# A helical minibinder on the sheet of a PhnB-like protein

The binder covered a patch of β-strands, with flanking helices and loops, on a PhnB-like domain-containing protein from Bacillota. This surface offered exposed backbone and nonpolar side chains within a charged rim.

Target sequence: MKMIQQLCFSGETEEALKEYKRAFGCTVRSLLYYSDAVKHGWEQPDAAKESMVYHSEIMFGDQEVRMNDLSDEENVKLTKKVTHIIGFDSEEEVEKAFSVLSDGGEVIRPLERPPYMVIIGTVKDRFRVQWELMCDF

Starting binder, 73 residues: GKSPSELAQELAKERSAKYSPEDKEEVRELLKEAAKKNPNFKIKDDKELENYVNVELGNKSLEDVIEELKSLL

A model of the two together, with the target as the first chain:
Amino acid sequence: MKMIQQLCFSGETEEALKEYKRAFGCTVRSLLYYSDAVKHGWEQPDAAKESMVYHSEIMFGDQEVRMNDLSDEENVKLTKKVTHIIGFDSEEEVEKAFSVLSDGGEVIRPLERPPYMVIIGTVKDRFRVQWELMCDF
Amino acid sequence: GKSPSELAQELAKERSAKYSPEDKEEVRELLKEAAKKNPNFKIKDDKELENYVNVELGNKSLEDVIEELKSLL
Repeated sequence: MKMIQQLCFSGETEEALKEYKRAFGCTVRSLLYYSDAVKHGWEQPDAAKESMVYHSEIMFGDQEVRMNDLSDEENVKLTKKVTHIIGFDSEEEVEKAFSVLSDGGEVIRPLERPPYMVIIGTVKDRFRVQWELMCDF
Repeated sequence: GKSPSELAQELAKERSAKYSPEDKEEVRELLKEAAKKNPNFKIKDDKELENYVNVELGNKSLEDVIEELKSLL
């Protein structure tokens, strides 16, 4: 059994990916557009919209995360009660990622150094994805 | 049947085949430099590195790929 997370956007997947590469150093293992899916016969021609991502596999370290674009109507039905936690090996990496994601985003909890870990903060980025960024002892 | 992952990798390879070995080498070197600067940017072997080169060049112009990778340094 394995769990794979999926982040869904409304046409912003490629833009989010640029930002997440800067924040997390993630890499793109595979990428399909809706136009590719239409050409391959998986979707009807009216599904092809410029630059919308049908499927992608993004590597956050050794973990696979999926990112795709859905319609605004489909996205309205998704939950907003999920926070993704990224544990870094260093304080410097946390500070860098937090700086990138807070630009144009909403800081939920500023970076703090509580007694139980090196550093922690929470940000909702400009794509409305919630991240907790932390480094343990 | 063919999975979305399999289709994506085939298309990336086909699309990137138009680029010269020199263009691919420049992108490869930039990916290696990005991986040095970002320890969570993991490239396990040459096969995985070649896949990342194909995905980048298969989905973006050479100029955009170079500009984006340089911004990660």

The binder's first helix lay against target S30, L32, H40 and W42, while its third helix ran along target T27, V28, R29 and L31. Salt bridges reached target K21, D36 and D62.

All structures and binding outcomes described here were predicted by computation, not measured. Each candidate carried mutations in the parent, the best binder up to that point.

## 1. L11V + N40Y

L11V + N40Y left the predicted stability of the complex about the same. The shorter valine only grazed target D36, while the tyrosine kept a hydrogen bond to target E93 and added bonds to target D89. Binder E56 lost its salt bridge to target K21. Gains and losses may have cancelled, and the parent was retained.

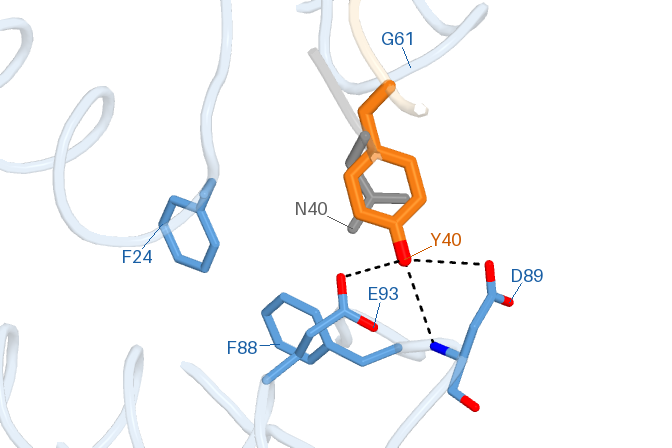
N40Y is shown with the old side chain in gray, the new in orange, and target F24, G61, F88, D89 and E93 in blue. The close-ups each come from a single predicted structure, whose polar contacts are dashed; the text goes by what most predictions agree on, which may be fewer bonds.

## 2. K2P + E68D

K2P + E68D made no appreciable predicted difference and was set aside. Proline rested against target H40, which the lysine had only brushed. Aspartate, a methylene shorter than glutamate, lost the salt bridge to target K21, suggesting that this ion pair was dispensable.

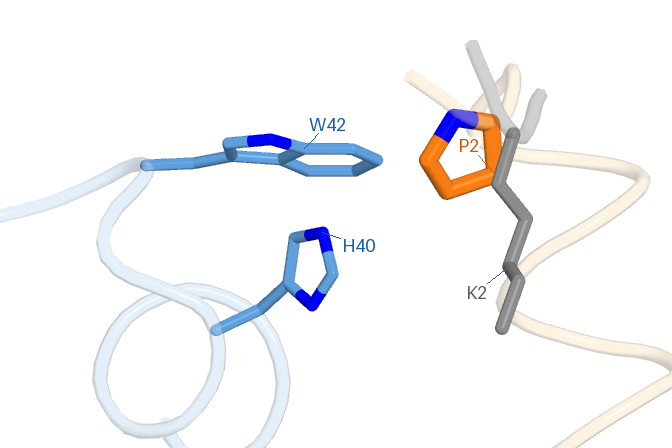
K2P is shown beside target H40 and W42.

## 3. A8I + R15F + N51S

A8I + R15F + N51S was predicted to destabilize the complex severely. The binder could no longer be placed reliably. In the parent, A8 sat against target S30 and L32, R15 paired with target D36, and N51 hydrogen-bonded to the backbone of target R29. Crowding by the branched isoleucine or loss of either polar link could have been responsible.

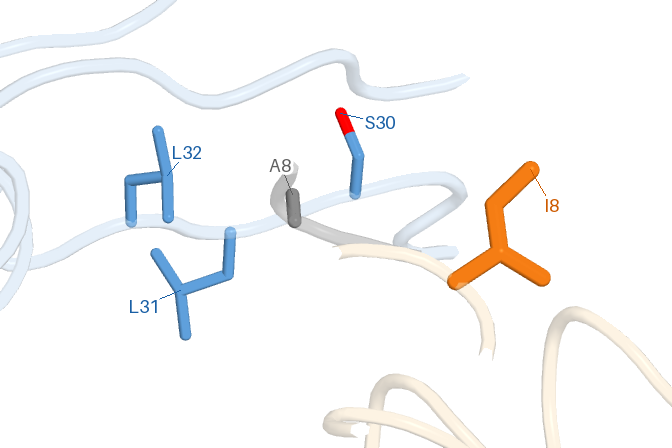
A8I is shown near target S30, L31 and L32, with the candidate laid onto the parent's pose.

## 4. F41Y + N59L

With F41Y + N59L, predicted stability hardly moved, and the parent stayed. Tyrosine preserved the ring's contact with target T27 but not with target G25. Leucine remained against target L31 but left target Y33. Nearby, binder N38 and N40 gained hydrogen bonds to the target backbone, while binder E56 lost its salt bridge.

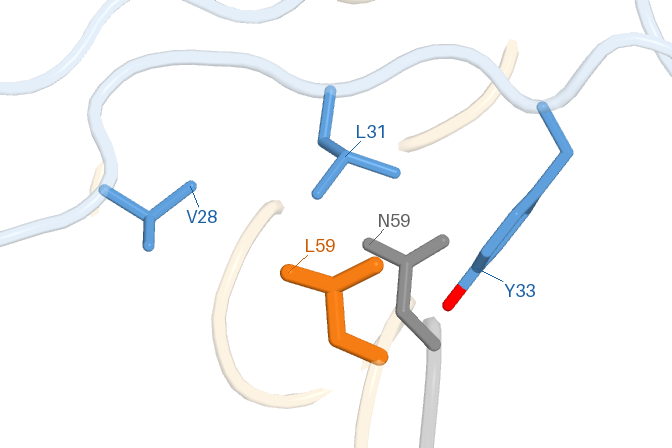
N59L is shown with target V28, L31 and Y33.

## 5. P4H + S5Q + F41H

P4H + S5Q + F41H was essentially neutral in the prediction and was not kept. Binder H4 reached beyond the proline's partners, target W42 and H55, to target L32, Y54 and Y116. Binder Q5 preserved the hydrogen bond to target E57, and binder H41 formed one to target T27. The added contact may only have repaid the cost of stripping water from polar groups.

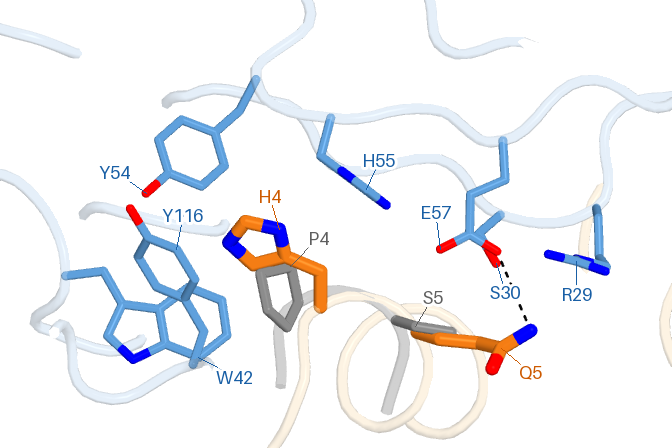
P4H and S5Q are shown near target W42, Y54, H55, E57 and Y116, with the parent laid onto the new pose.

## 6. E68D + L72F

E68D + L72F was predicted neither to stabilize nor to destabilize the complex appreciably, so the parent stood. Target K21 lost its salt bridges to binder positions 56 and 68. Phenylalanine touched that lysine, whereas leucine had also touched target R22. This part of the rim appeared tolerant.

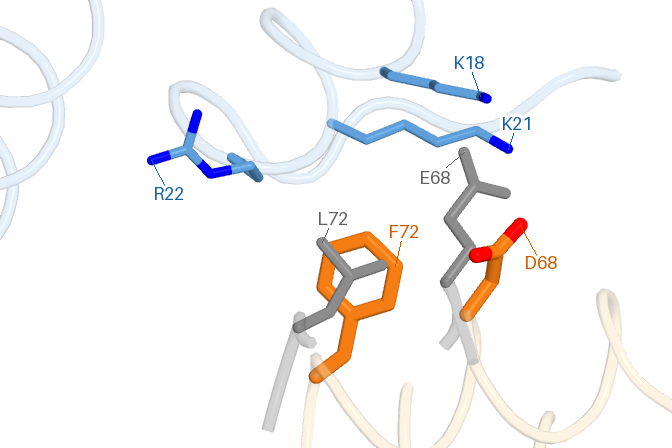
L72F and E68D are shown with target K18, K21 and R22.

## 7. A8M + N40K

A large predicted destabilization followed A8M + N40K. No dependable binding arrangement emerged. Methionine may not have fitted where alanine met target S30 and L32, echoing the isoleucine of candidate 3. However, lysine also replaced an asparagine that had bonded to target E93, so the cause was not isolated.

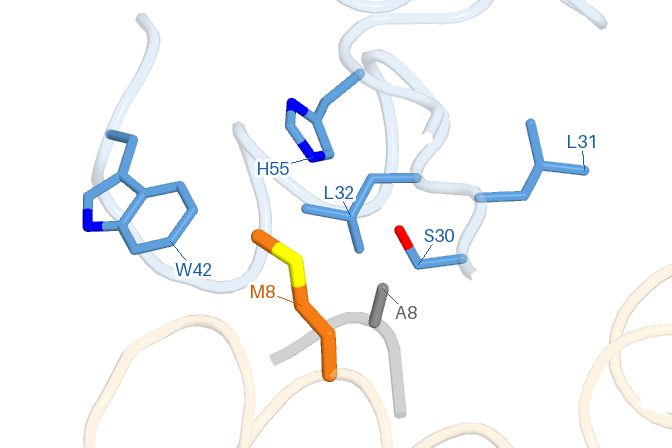
A8M is shown among target S30, L31, L32, W42 and H55, with the candidate laid onto the parent's pose.

## 8. A8G + V65T

A8G + V65T was predicted to stabilize the complex and became the parent. Glycine only skimmed the target strand, but two hydrogen bonds appeared nearby: from the backbone of binder S5 to target S30, and from binder Q9 to the backbone of target R29. Glycine usually costs helix stability, yet removing a methyl group here plausibly let the helix settle closer. Binder position 65 made no lasting target contact before or after, although an indirect contribution remained possible.

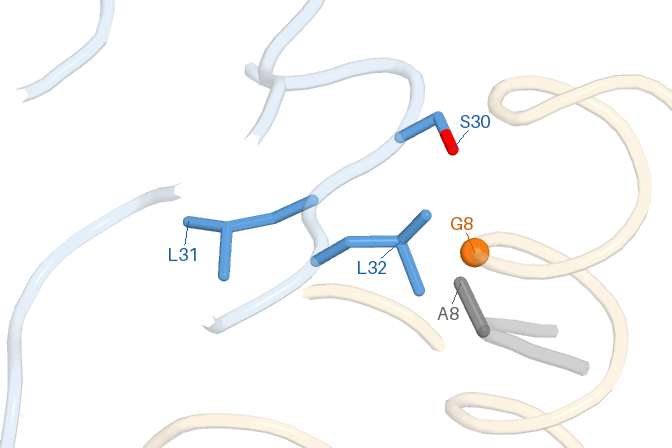
A8G is shown opposite target S30, L31 and L32.

## 9. Q9E + F41L + N59S

Predicted stability fell with Q9E + F41L + N59S. Glutamate, lacking glutamine's amide donor, lost the bond to the backbone of target R29, and the bond from binder S5 to target S30 also went. Leucine still met target T27, but serine largely withdrew from target L31 and Y33. Looser attachment along the strand was a likely cause.

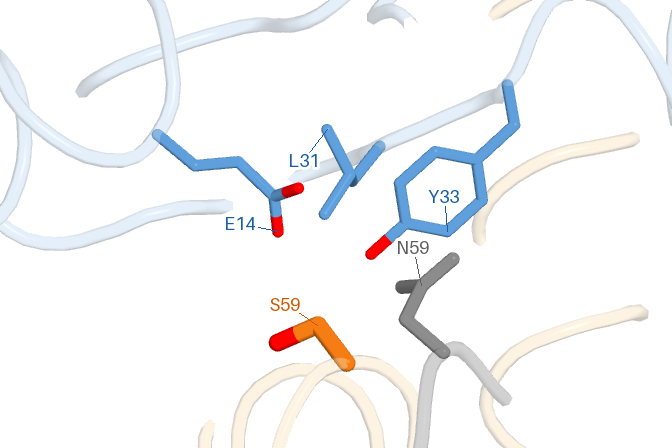
N59S is shown with target E14, L31 and Y33.

## 10. L7W + L11H

L7W + L11H destabilized the modelled complex. Like leucine, tryptophan lay against target L32, H40 and W42. Histidine kept the contact with target D36 and added a hydrogen bond to target H40. These contacts did not explain the decline.

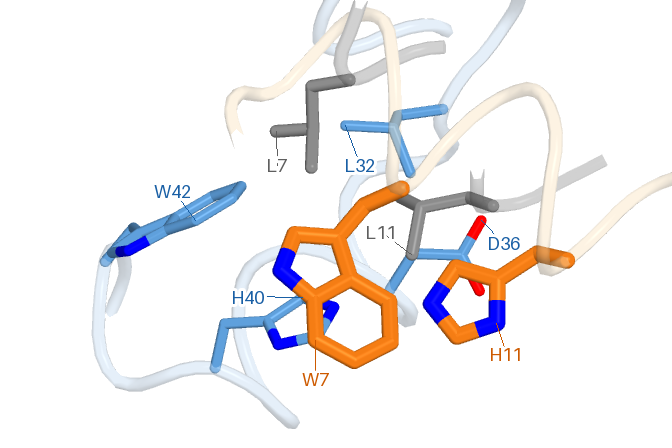
L7W and L11H are shown with target L32, D36, H40 and W42.

## 11. K2R + E56T

For K2R + E56T, the prediction was a less stable complex. Arginine, like lysine, scarcely reached target W42. Threonine gave up the salt bridge to target K21, and packing on target G61, R29 and L31 was lost elsewhere. Because that bridge had also vanished in neutral candidates, the wider loosening may have mattered more.

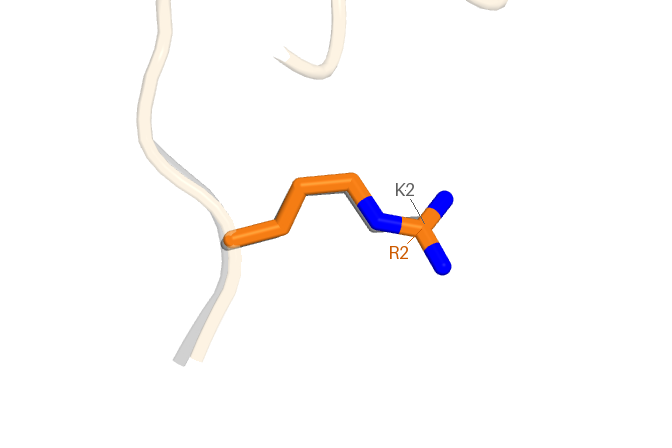
K2R is shown with the parent laid onto the new pose and no target residue near enough to draw.

## 12. L11V + N40Q + N51Y

L11V + N40Q + N51Y sharply destabilized the predicted complex. The binder's position became uncertain. In the parent, L11 touched target D36, N40 shared a backbone hydrogen bond with target G61, and N51 bonded to the backbone of target R29. L11V and another change at position 40 had been tolerated in candidate 1, casting suspicion, without proof, on the bulky tyrosine.

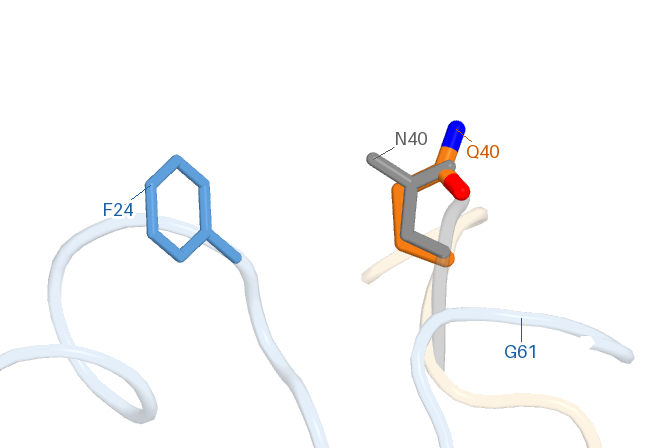
N40Q is shown near target F24 and G61.

## 13. G1M + Y52L + V55T

G1M + Y52L + V55T was predicted to destabilize the complex. Binder Y52 had spanned target T27, V28 and R29 and hydrogen-bonded to T27, whereas leucine merely touched T27. Threonine added a bond to the backbone of target V28, but binder Q9 lost its bond to target R29. With position 1 still free of the target, loss of the broad aromatic ring was a plausible cause.

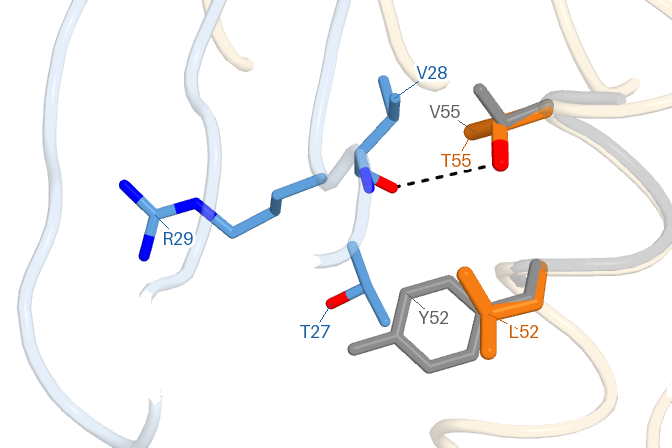
Y52L and V55T are shown along target T27, V28 and R29, with the parent laid onto the new pose.

## 14. K47A + K60W

K47A + K60W stabilized the modelled complex, and both mutations were carried forward. Binder K60 had held a positive charge close to target K21. Tryptophan removed that pairing, lay against target K18, V28 and L31, and hydrogen-bonded to target E14. An indole suits such a site, offering a nonpolar face and an NH donor. It probably drove the gain, as binder position 47 stayed off the target, but it was not tested alone.

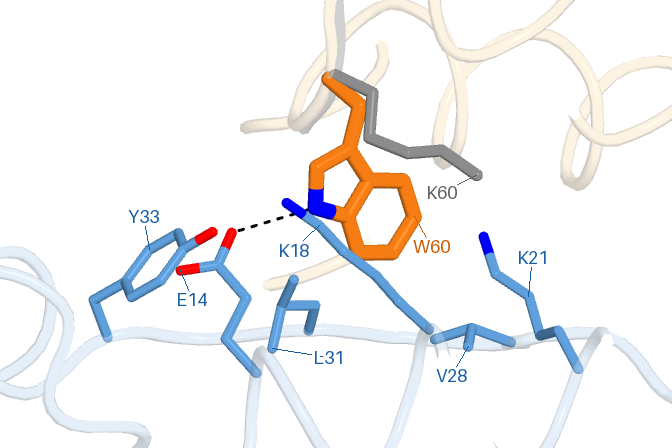
K60W is shown among target E14, K18, K21, V28, L31 and Y33, with the parent laid onto the new pose.

## 15. S16A + L31A + L72S

Predicted stability rose with S16A + L31A + L72S, which became the parent. Binder positions 16 and 31 had no persistent target contact in either form, and serine dropped the leucine's faint touch on target K21. Contacts from binder N40 to target G61 and binder Y52 to target V28 also lapsed. The interface did not explain the gain, which may have arisen within the binder's fold.

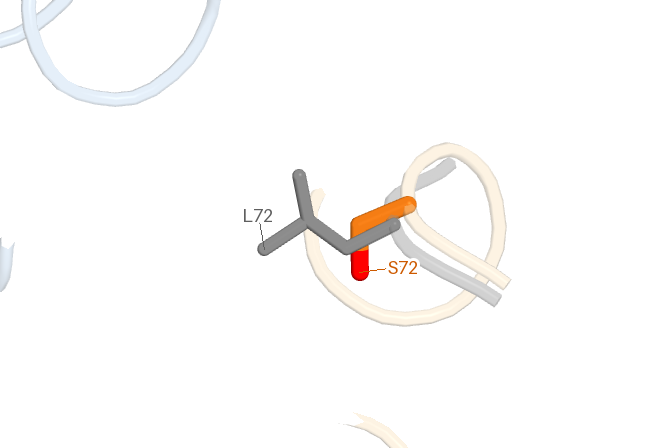
L72S is shown with the parent laid onto the new pose and no target residue within drawing range.

## 16. K2V + S5N + N59W

K2V + S5N + N59W was predicted to destabilize the complex greatly. Valine gained contact with target H40, while asparagine lost the serine's hydrogen bond to target E57. The new tryptophan engaged target L31 and Y33, but neighbouring binder W60 left target K18. Competition between adjacent indoles or the missing hydrogen bond could have contributed.

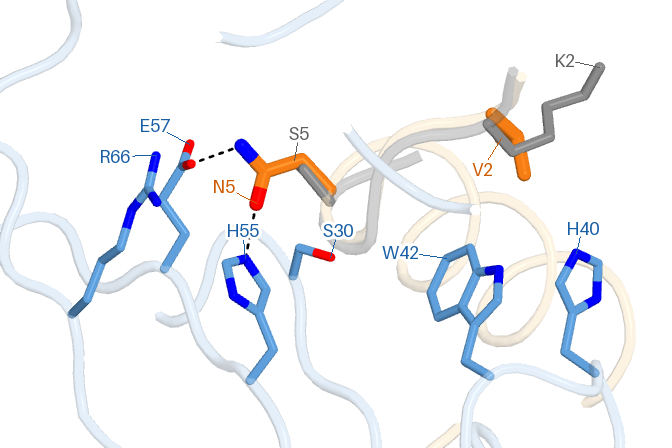
S5N and K2V are shown with target S30, H40, W42, H55, E57 and R66.

## The resulting design and the target's preferences

Candidate 15 was the best overall, with a complex predicted to be far more stable than the starting one. It carried A8G + S16A + L31A + K47A + K60W + V65T + L72S.

Final sequence: GKSPSELGQELAKERAAKYSPEDKEEVRELAKEAAKKNPNFKIKDDAELENYVNVELGNWSLEDTIEELKSSL

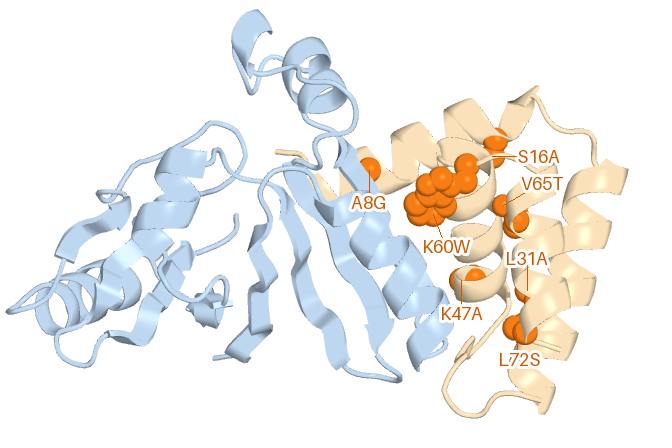
The final complex is shown with the target in pale blue, the binder in pale orange and the side chains that differ from the start as orange spheres.

The predictions favored a close fit along the target strand from T27 to Y33. On the binder, this meant glycine at position 8, hydrogen-bonding S5, Q9 and N51, and packing from F41, Y52, V55 and N59. They also favored tryptophan over lysine at binder position 60, facing target E14, K18, V28 and L31. Nonpolar binder P4 and L7 covered the region around target W42, while binder R15, K42, K44, E56 and E68 complemented the charged rim, although the E68 bridge appeared expendable.

Because mutations always came in groups, single-position preferences remained inferences. The predictions argued against bulk at binder position 8, replacing N51, shortening Y52 or E56, placing an acid at position 9, and introducing tryptophan at position 7 or 59. Added contacts alone did not ensure a predicted gain: the favored designs left room for the target's backbone and placed a large side chain where the surface could accommodate it.